Designing a minibinder against a Chitinophagaceae Orf3-like protein

The target was the plasmid pRiA4b Orf3-like domain-containing protein from a Chitinophagaceae bacterium.

Target sequence: MPVLKFRVSWEDEESIFRDILIRSAQTFLEFHEAILNAFEFLPEQNATFFRSNDRWQRGREIILQPDDQSRKVSPLLMATTLMEDAVRNPNEKFIYLYDFVKRWTFLIELIAVTREGNNQNYPICIRKEGPPPKQYGKKKPDGDQMIETEDKYDLEDQEGDAGFSEEGEHLDSEEDENF

Starting binder: ELFFFFDQLDFDDEDFLEILMELRKEFREYIRKRGGGDDEIERAVIRMFREMWRMALRNLSREDQ

The two are predicted to dock like this:
């Protein structure tokens, strides 16, 4: 079974990152839990993934819990979305947003694919660089103000760019190449 | 010619996936440096990398069957 190696970097300070191995047949819920464990966050807040591209634009969401927010494209659920269903390109990228008030943001890159090791319990964090962000410390980065340029562009299955078609299998091959 | 070069290397599916990741990264960097990205040929090459990636990843997954 393929094992995917992701580098998960804190957006505010990219030298702070974790490398996580996860099986291709595991879910984004397992990935979400592995990220929180690797950065030593308590799992008390909501979260989402965005599909992304080389420009770090936010695409289709993969959400932790169903909600009633209106979106152009229906979100996927972390609990039922396999990693292999979302890893469609070499160098696939995601954005992970944790805590919608504090907005802890992590940039995710697929950096390797390997074979499953014997007697390994995936997901596993194999590399930690830098101290974890302080979730409840007295001095946190003001990430909301620093990150909120709000020129986010939705690159999901619906219209993300002018002339951009949906991300379906038969339409996906053309549009996703640019990501 | 690219496939001929890879036929001469001793590598497996994992090596091929790694090569595809590196080639796509290098090609994207090349396009970026030249100010391209909208050329039909450049888009076709990127689409080719994606298809080769999908096939290679599927082959690696089939080892569990």
């Amino acid at each position: 079974m393929p094992v995917l190696k992701f580098r998960v970097s804190w957006e505010d300070e990219e030298s702070i990152f974790r490398d996580i191995l996860i099986r291709s047949a595991q879910t984004f819920l397992e990935f979400h839990e592995a990220i929180l464990n690797a950065f030593e966050f308590l799992p008390e807040q909501n979260a989402t993934f965005f599909r992304s591209n080389d420009r770090w634009q936010r695409g289709r969401e993969i959400i932790l819990q169903p909600d009633d927010q209106s979106r152009k494209v229906s979100p996927l659920l972390m609990a039922t979305t396999l990693m292999e269903d979302a890893v469609r390109n070499p160098n696939e990228k995601f954005i992970y947003l944790y805590d919608f008030v504090k907005r802890w943001t992590f940039l995710i890159e697929l950096i390797a694919v390997t074979r499953e090791g014997n007697n390994q319990n995936y997901p596993i964090c194999i590399r930690k660089e830098g101290p974890p962000p302080k979730q409840y410390g007295k001095k946190k980065p003001d990430g909301d103000q620093m990150i909120e340029t709000e020129d986010k562009y939705d690159l999901e299955d619906q219209e993300g760019d002018a002339g951009f078609s949906e991300e379906g299998e038969h339409l996906d091959s053309e549009e996703d190449e640019n990501f | 010619e690219l496939f001929f070069f890879f036929d001469q290397l001793d590598f497996d599916d994992e090596d091929f996936l790694e090569i595809l990741m590196e080639l796509r990264k290098e090609f994207r960097e090349y396009i970026r440096k030249r100010g391209g990205g909208d050329d039909e040929i450049e888009r076709a090459v990127i689409r080719m990398f994606r298809e080769m990636w999908r096939m290679a990843l599927r082959n690696l997954s089939r080892e569990d069957q």

All structures were computed, and every effect on binding is a prediction from the modelled interface, not a measurement.

Round 1. With Arg28 changed to Ile, Trp53 to Leu and Glu63 to Gly, the binder's hold on the target was predicted to loosen. Arg28 sat in helix 2, the others in helix 3. Neither design had a reliable placement on the target, so no contacts could explain the drop. The starting binder remained the template, the best design so far.

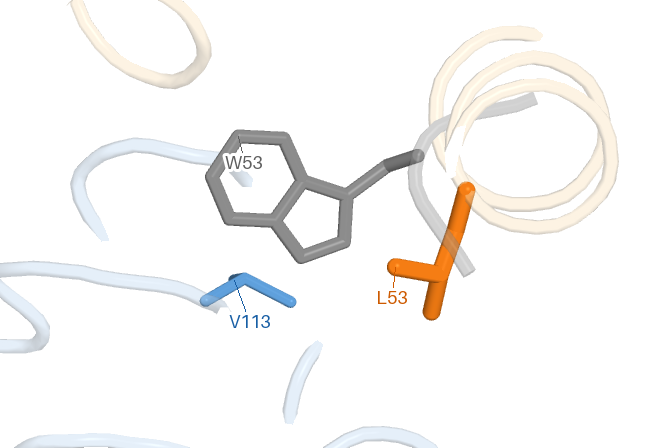
Trp53 to Leu beside target Val113, with the old side chain gray, the new one orange and the target's residues blue. The close-ups each come from a single predicted structure, whose polar contacts are dashed; the text counts only contacts that most of the models share.

Round 2. Applied to the template, Met21 to Tyr was predicted to be detrimental to binding. It put a rigid aromatic ring in place of a flexible side chain in helix 2, but with both placements uncertain, no clash could be inferred. Met21 stayed.

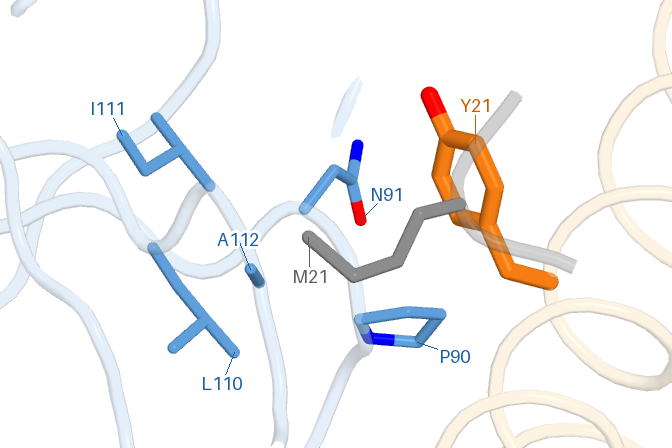
Met21 to Tyr with target Pro90, Asn91, Leu110, Ile111 and Ala112.

Round 3. Scoring of Glu14 to Val, Arg43 to His and Leu57 to Gln placed the variant's predicted binding below the template's. These changes removed an acid from helix 2, and a long basic side chain and a hydrophobic one from helix 3. The pose remained unresolved, and none could be blamed individually.

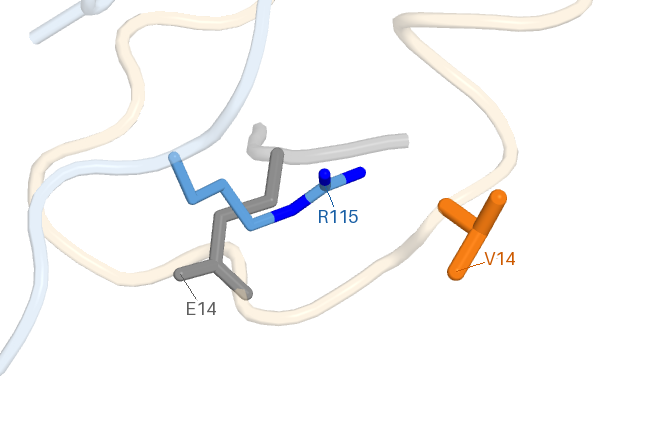
Glu14 to Val with target Arg115.

Round 4. For the variant with Leu17 to Val, Arg43 to Ile and Leu57 to Thr, predicted binding deteriorated. All three new residues were beta-branched, a shape that helices tend to disfavor. That may have contributed, though there were no dependable contacts to consult. The set was dropped.

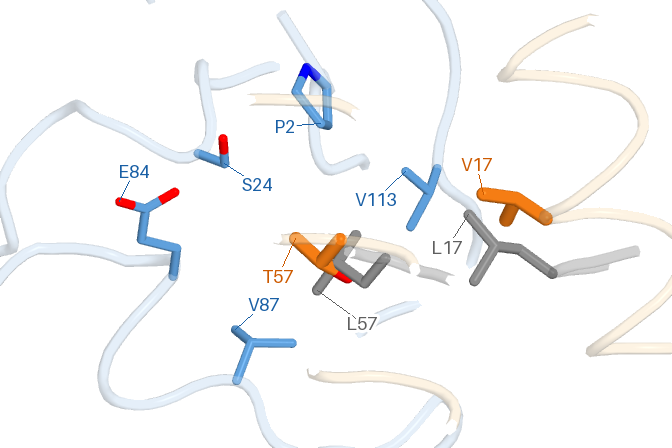
Leu17 to Val and Leu57 to Thr with target Pro2, Ser24, Glu84, Val87 and Val113.

Round 5. With Lys25 changed to Arg, the binder's hold was expected to stay about the same. The change preserved a positive charge in helix 2 and left the binder without a settled position. Lys25 was retained.

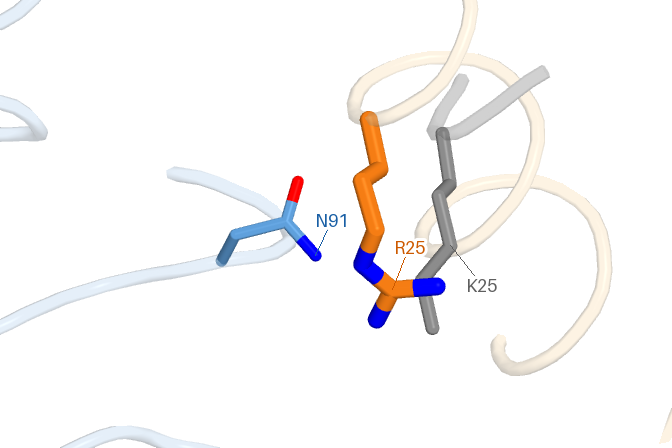
Lys25 to Arg with target Asn91.

Round 6. Glu63 to Gln was predicted to be roughly neutral for binding. Removing this charge near the end of helix 3 produced no trustworthy pose, and the template stood.

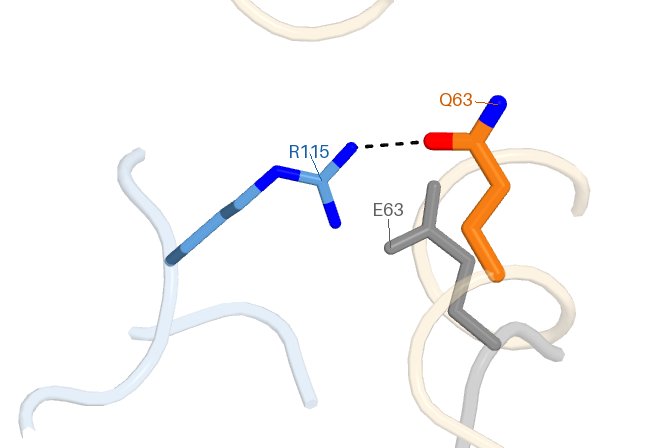
Glu63 to Gln with target Arg115.

Round 7. Trp53 to Phe ranked above the template in predicted binding. The previously unplaced binder now had a credible pose, with Phe53 of helix 3 lying against the target's loop at Val87, Arg88, Asn89 and Pro90, and against Leu110 in a strand. The smaller, wholly nonpolar ring probably fitted this patch better than the indole. This variant became the template.

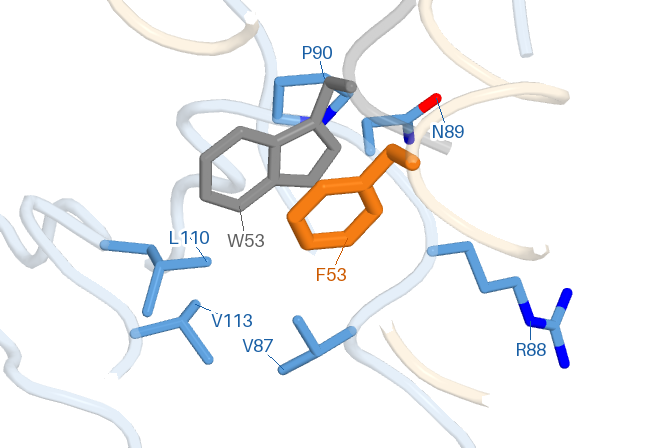
Trp53 to Phe with target Val87, Arg88, Asn89, Pro90, Leu110 and Val113.

Round 8. For the combination of Lys25 to Tyr, Glu29 to Thr and Asp64 to Glu, modelled binding deteriorated sharply. In the template, Lys25 grazed the target's Asn91 and Glu109, while Glu29 had no lasting contact. Asp64 rested on target Met1 and hydrogen-bonded to its backbone, despite the nearby negative charge of target Glu116. The variant had no reliable pose. A longer acid might have disturbed that hydrogen bond, but its effect was not isolated. All three changes were discarded.

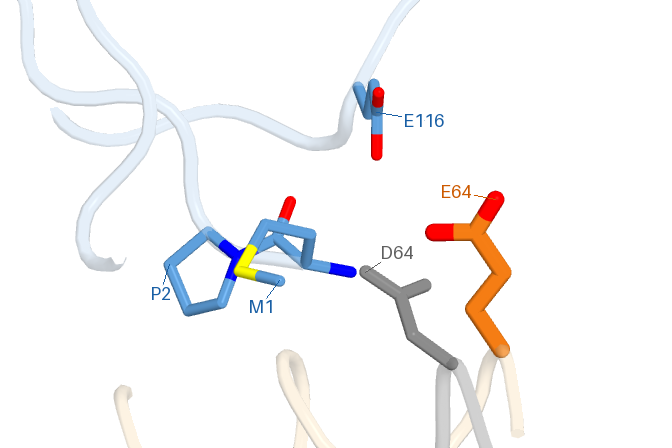
Asp64 to Glu with target Met1, Pro2 and Glu116.

Round 9. With Lys25 changed to Ala, Arg28 to Gln and Glu29 to Val, the hold was predicted to weaken. Arg28 had formed a salt bridge with target Asp54, whereas Gln28 only brushed target Asn91, and neither Ala25 nor Val29 made steady contact. The binder shifted, gaining packing on the target's Val87, Arg88 and Val113. However, Phe53 left target Arg88, and Asp12 and Glu14 lost a salt bridge and a backbone hydrogen bond, respectively, to target Arg115. The losses may have outweighed the gains, and the template was kept.

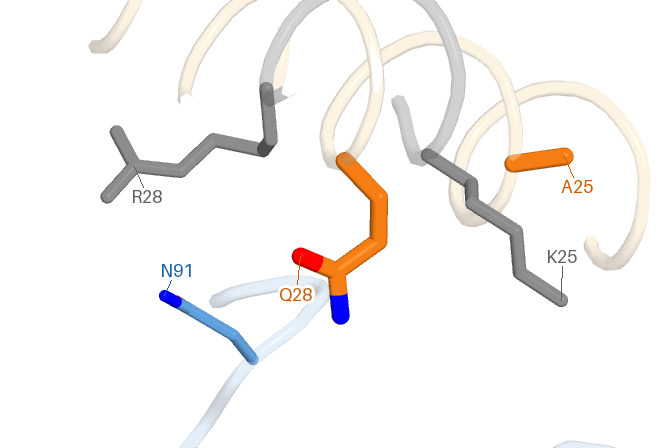
Arg28 to Gln and Lys25 to Ala with target Asn91.

Round 10. Applied together, Met21 to Leu, Glu29 to Met and Arg50 to Tyr were predicted to be strongly detrimental. Met21 had spread across the target's Pro90, Asn91, Leu110, Ile111 and Ala112, Arg50 of helix 3 had leaned on target Asn89, and Glu29 had no steady partner. The variant could no longer be placed with confidence. Altered packing at 21 or a bulky ring at 50 could have been responsible, and nothing was carried forward.

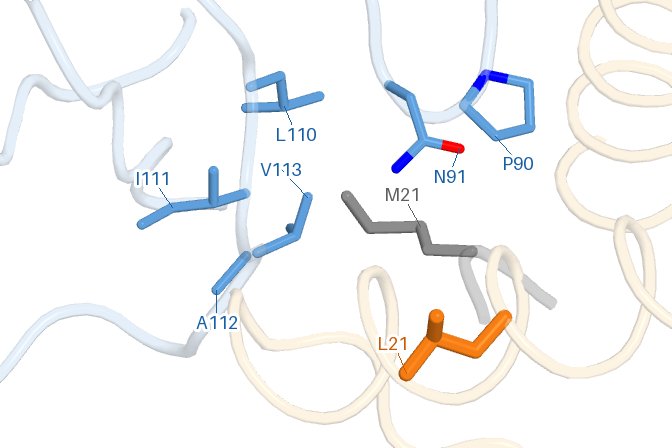
Met21 to Leu with target Pro90, Asn91 and Leu110 through Val113.

Round 11. Scoring of Lys25 to Ile put its predicted binding below the template's. Lys25 had made only glancing contact with target Asn91 and Glu109, yet the pose became uncertain without it. A long, positively charged side chain plausibly suited this polar, acidic spot better than a branched hydrocarbon. Lys25 stayed.

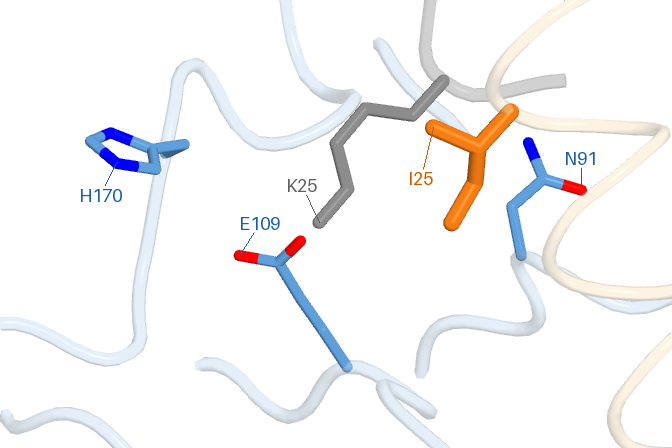
Lys25 to Ile with target Asn91, Glu109 and His170.

Round 12. For the Ile46 to Phe variant, predicted binding improved. Neither side chain at this helix 3 position touched the target consistently, so direct contacts did not explain the gain. The pose shifted, and Asp64 lost both its packing on target Met1 and its unfavorable proximity to target Glu116. The ring may have acted through the binder's own packing. Phe46 joined the template.

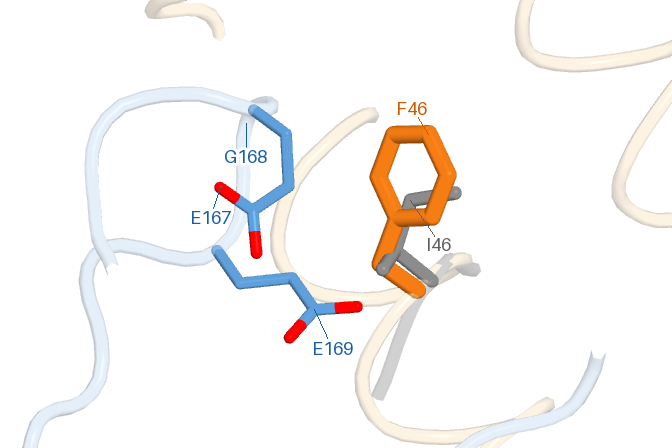
Ile46 to Phe with target Glu167, Gly168 and Glu169.

Round 13. With Arg28 changed to Val, the hold was predicted to tighten. Arg28 had both packed against target Asp54 and formed a salt bridge with it, and Val28 kept only the packing. The binder shifted, bringing Phe49 onto target Pro90. This new ring-to-ring contact may have been worth more than the charge pair. Val28 was carried forward.

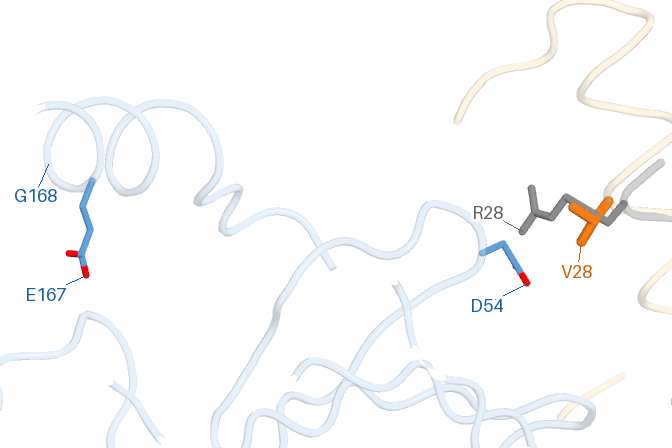
Arg28 to Val with target Asp54, Glu167 and Gly168.

Round 14. Arg50 to Lys was predicted to be detrimental to binding. Arg50 had skimmed target Arg88 and Asn89, whereas Lys50 pressed against Asn89. In the shifted pose, Asp12 and Asp15 gained salt bridges to target Arg115, but Glu14 lost its hydrogen bond to that residue's backbone, Leu20 left target Pro90, and Val28 left target Asp54. Extra charge pairs apparently did not make up for those losses. The change was dropped.

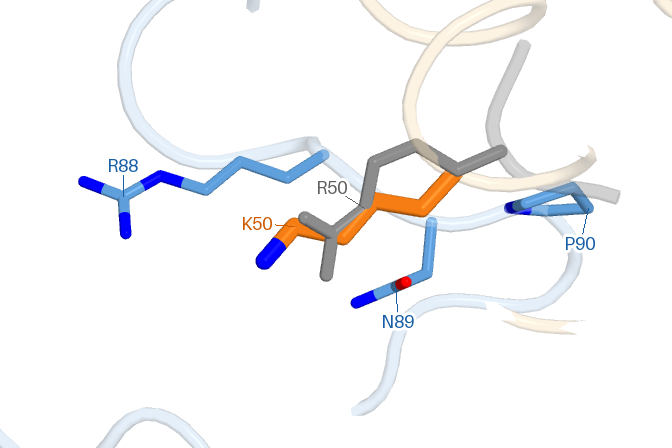
Arg50 to Lys with target Arg88, Asn89 and Pro90.

Round 15. Together, Glu14 to Val, Gly36 to Ser and Arg50 to Gly ranked above the template in predicted binding. Val14 kept the packing on target Thr114 and Arg115 but gave up Glu14's salt bridge and backbone hydrogen bond to Arg115. Loop residue 36 had no steady contact in either form, and Gly50 lightly touched target Arg88, Asn89 and Pro90. Elsewhere, Asp12 paired with target Arg115, Lys25 paired with target Glu109, and binder Arg54 hydrogen-bonded to the backbone of target Arg88. Removing the side chain at 50 may have let helix 3 settle against the loop, but no single change could be credited, and Val14 had also been in the unsuccessful set of round 3. All three entered the template.

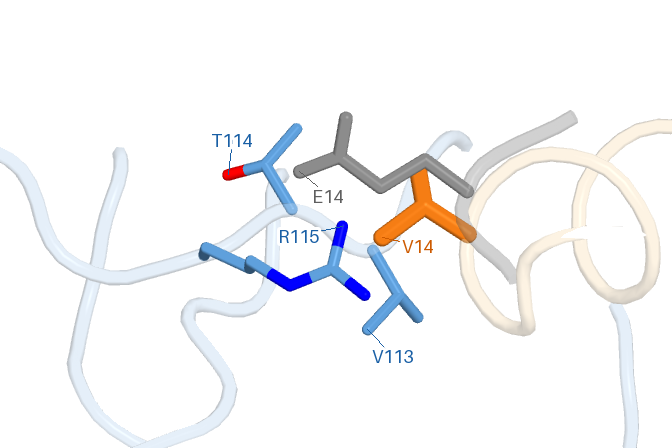
Glu14 to Val with target Val113, Thr114 and Arg115.

Round 16. For the Met21 to Ile variant, predicted binding persisted about unchanged. Ile21 kept contact with target Pro90 and Ala112 but not with Asn91 or Leu110, and the salt bridge from Lys25 to target Glu109 disappeared. The retained packing may have been the part that mattered most. Met21 stayed.

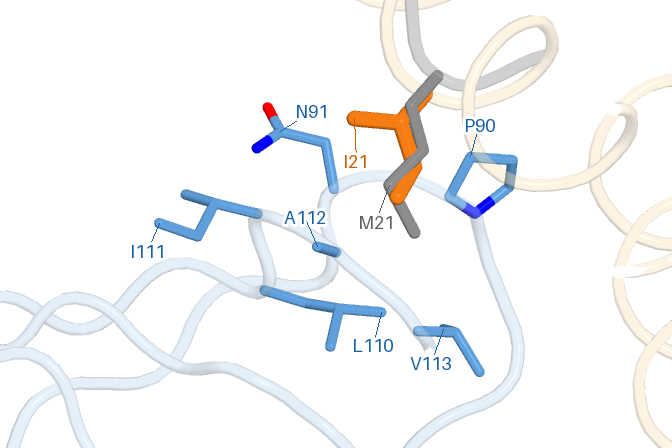
Met21 to Ile with target Pro90, Asn91 and Leu110 through Val113.

The best design came from round 15 and carried Val14, Val28, Ser36, Phe46, Gly50 and Phe53. It had a confidently modelled interface and far better predicted binding than the start.

Final binder: ELFFFFDQLDFDDVDFLEILMELRKEFVEYIRKRGSGDDEIERAVFRMFGEMFRMALRNLSREDQ

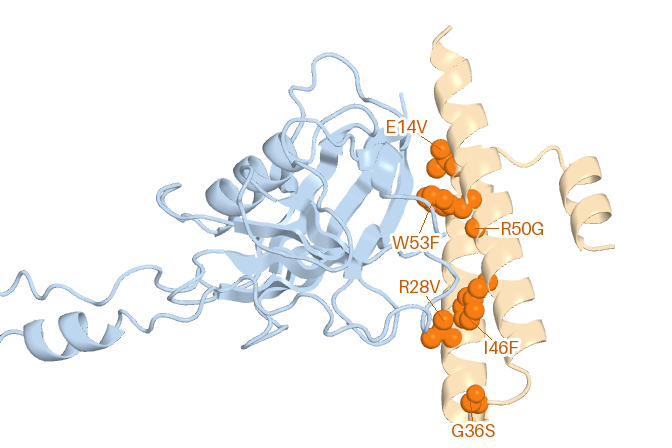
The final complex, with the target pale blue, the binder pale orange and side chains that differ from the start as orange spheres.

Overall, the predictions favored nonpolar cover for the target's Val87 to Asn91 loop and Leu110 to Val113 strand. Binder Leu20, Met21, Phe49 and Phe53 converged on target Pro90, with Phe preferred to Trp at 53 and Ile tolerated at 21. Leu17, Leu57 and Leu60 extended the packing to target Val113, Pro2 and Arg115. Val was preferred to Arg at 28, and Phe to Ile at 46, the latter without steady target contact.

Around that core, the favored design paired Asp12 and Glu63 with target Arg115, Arg24 with target Asp54, and Lys25 with target Glu109, while Arg54 and Asp64 hydrogen-bonded to the target's backbone. Val14 and Gly50 were supported only as part of a combination. The predictions argued against Ile at 25, Lys at 50 and, less certainly, Tyr at 21, and against gaining salt bridges at the expense of packing on target Pro90.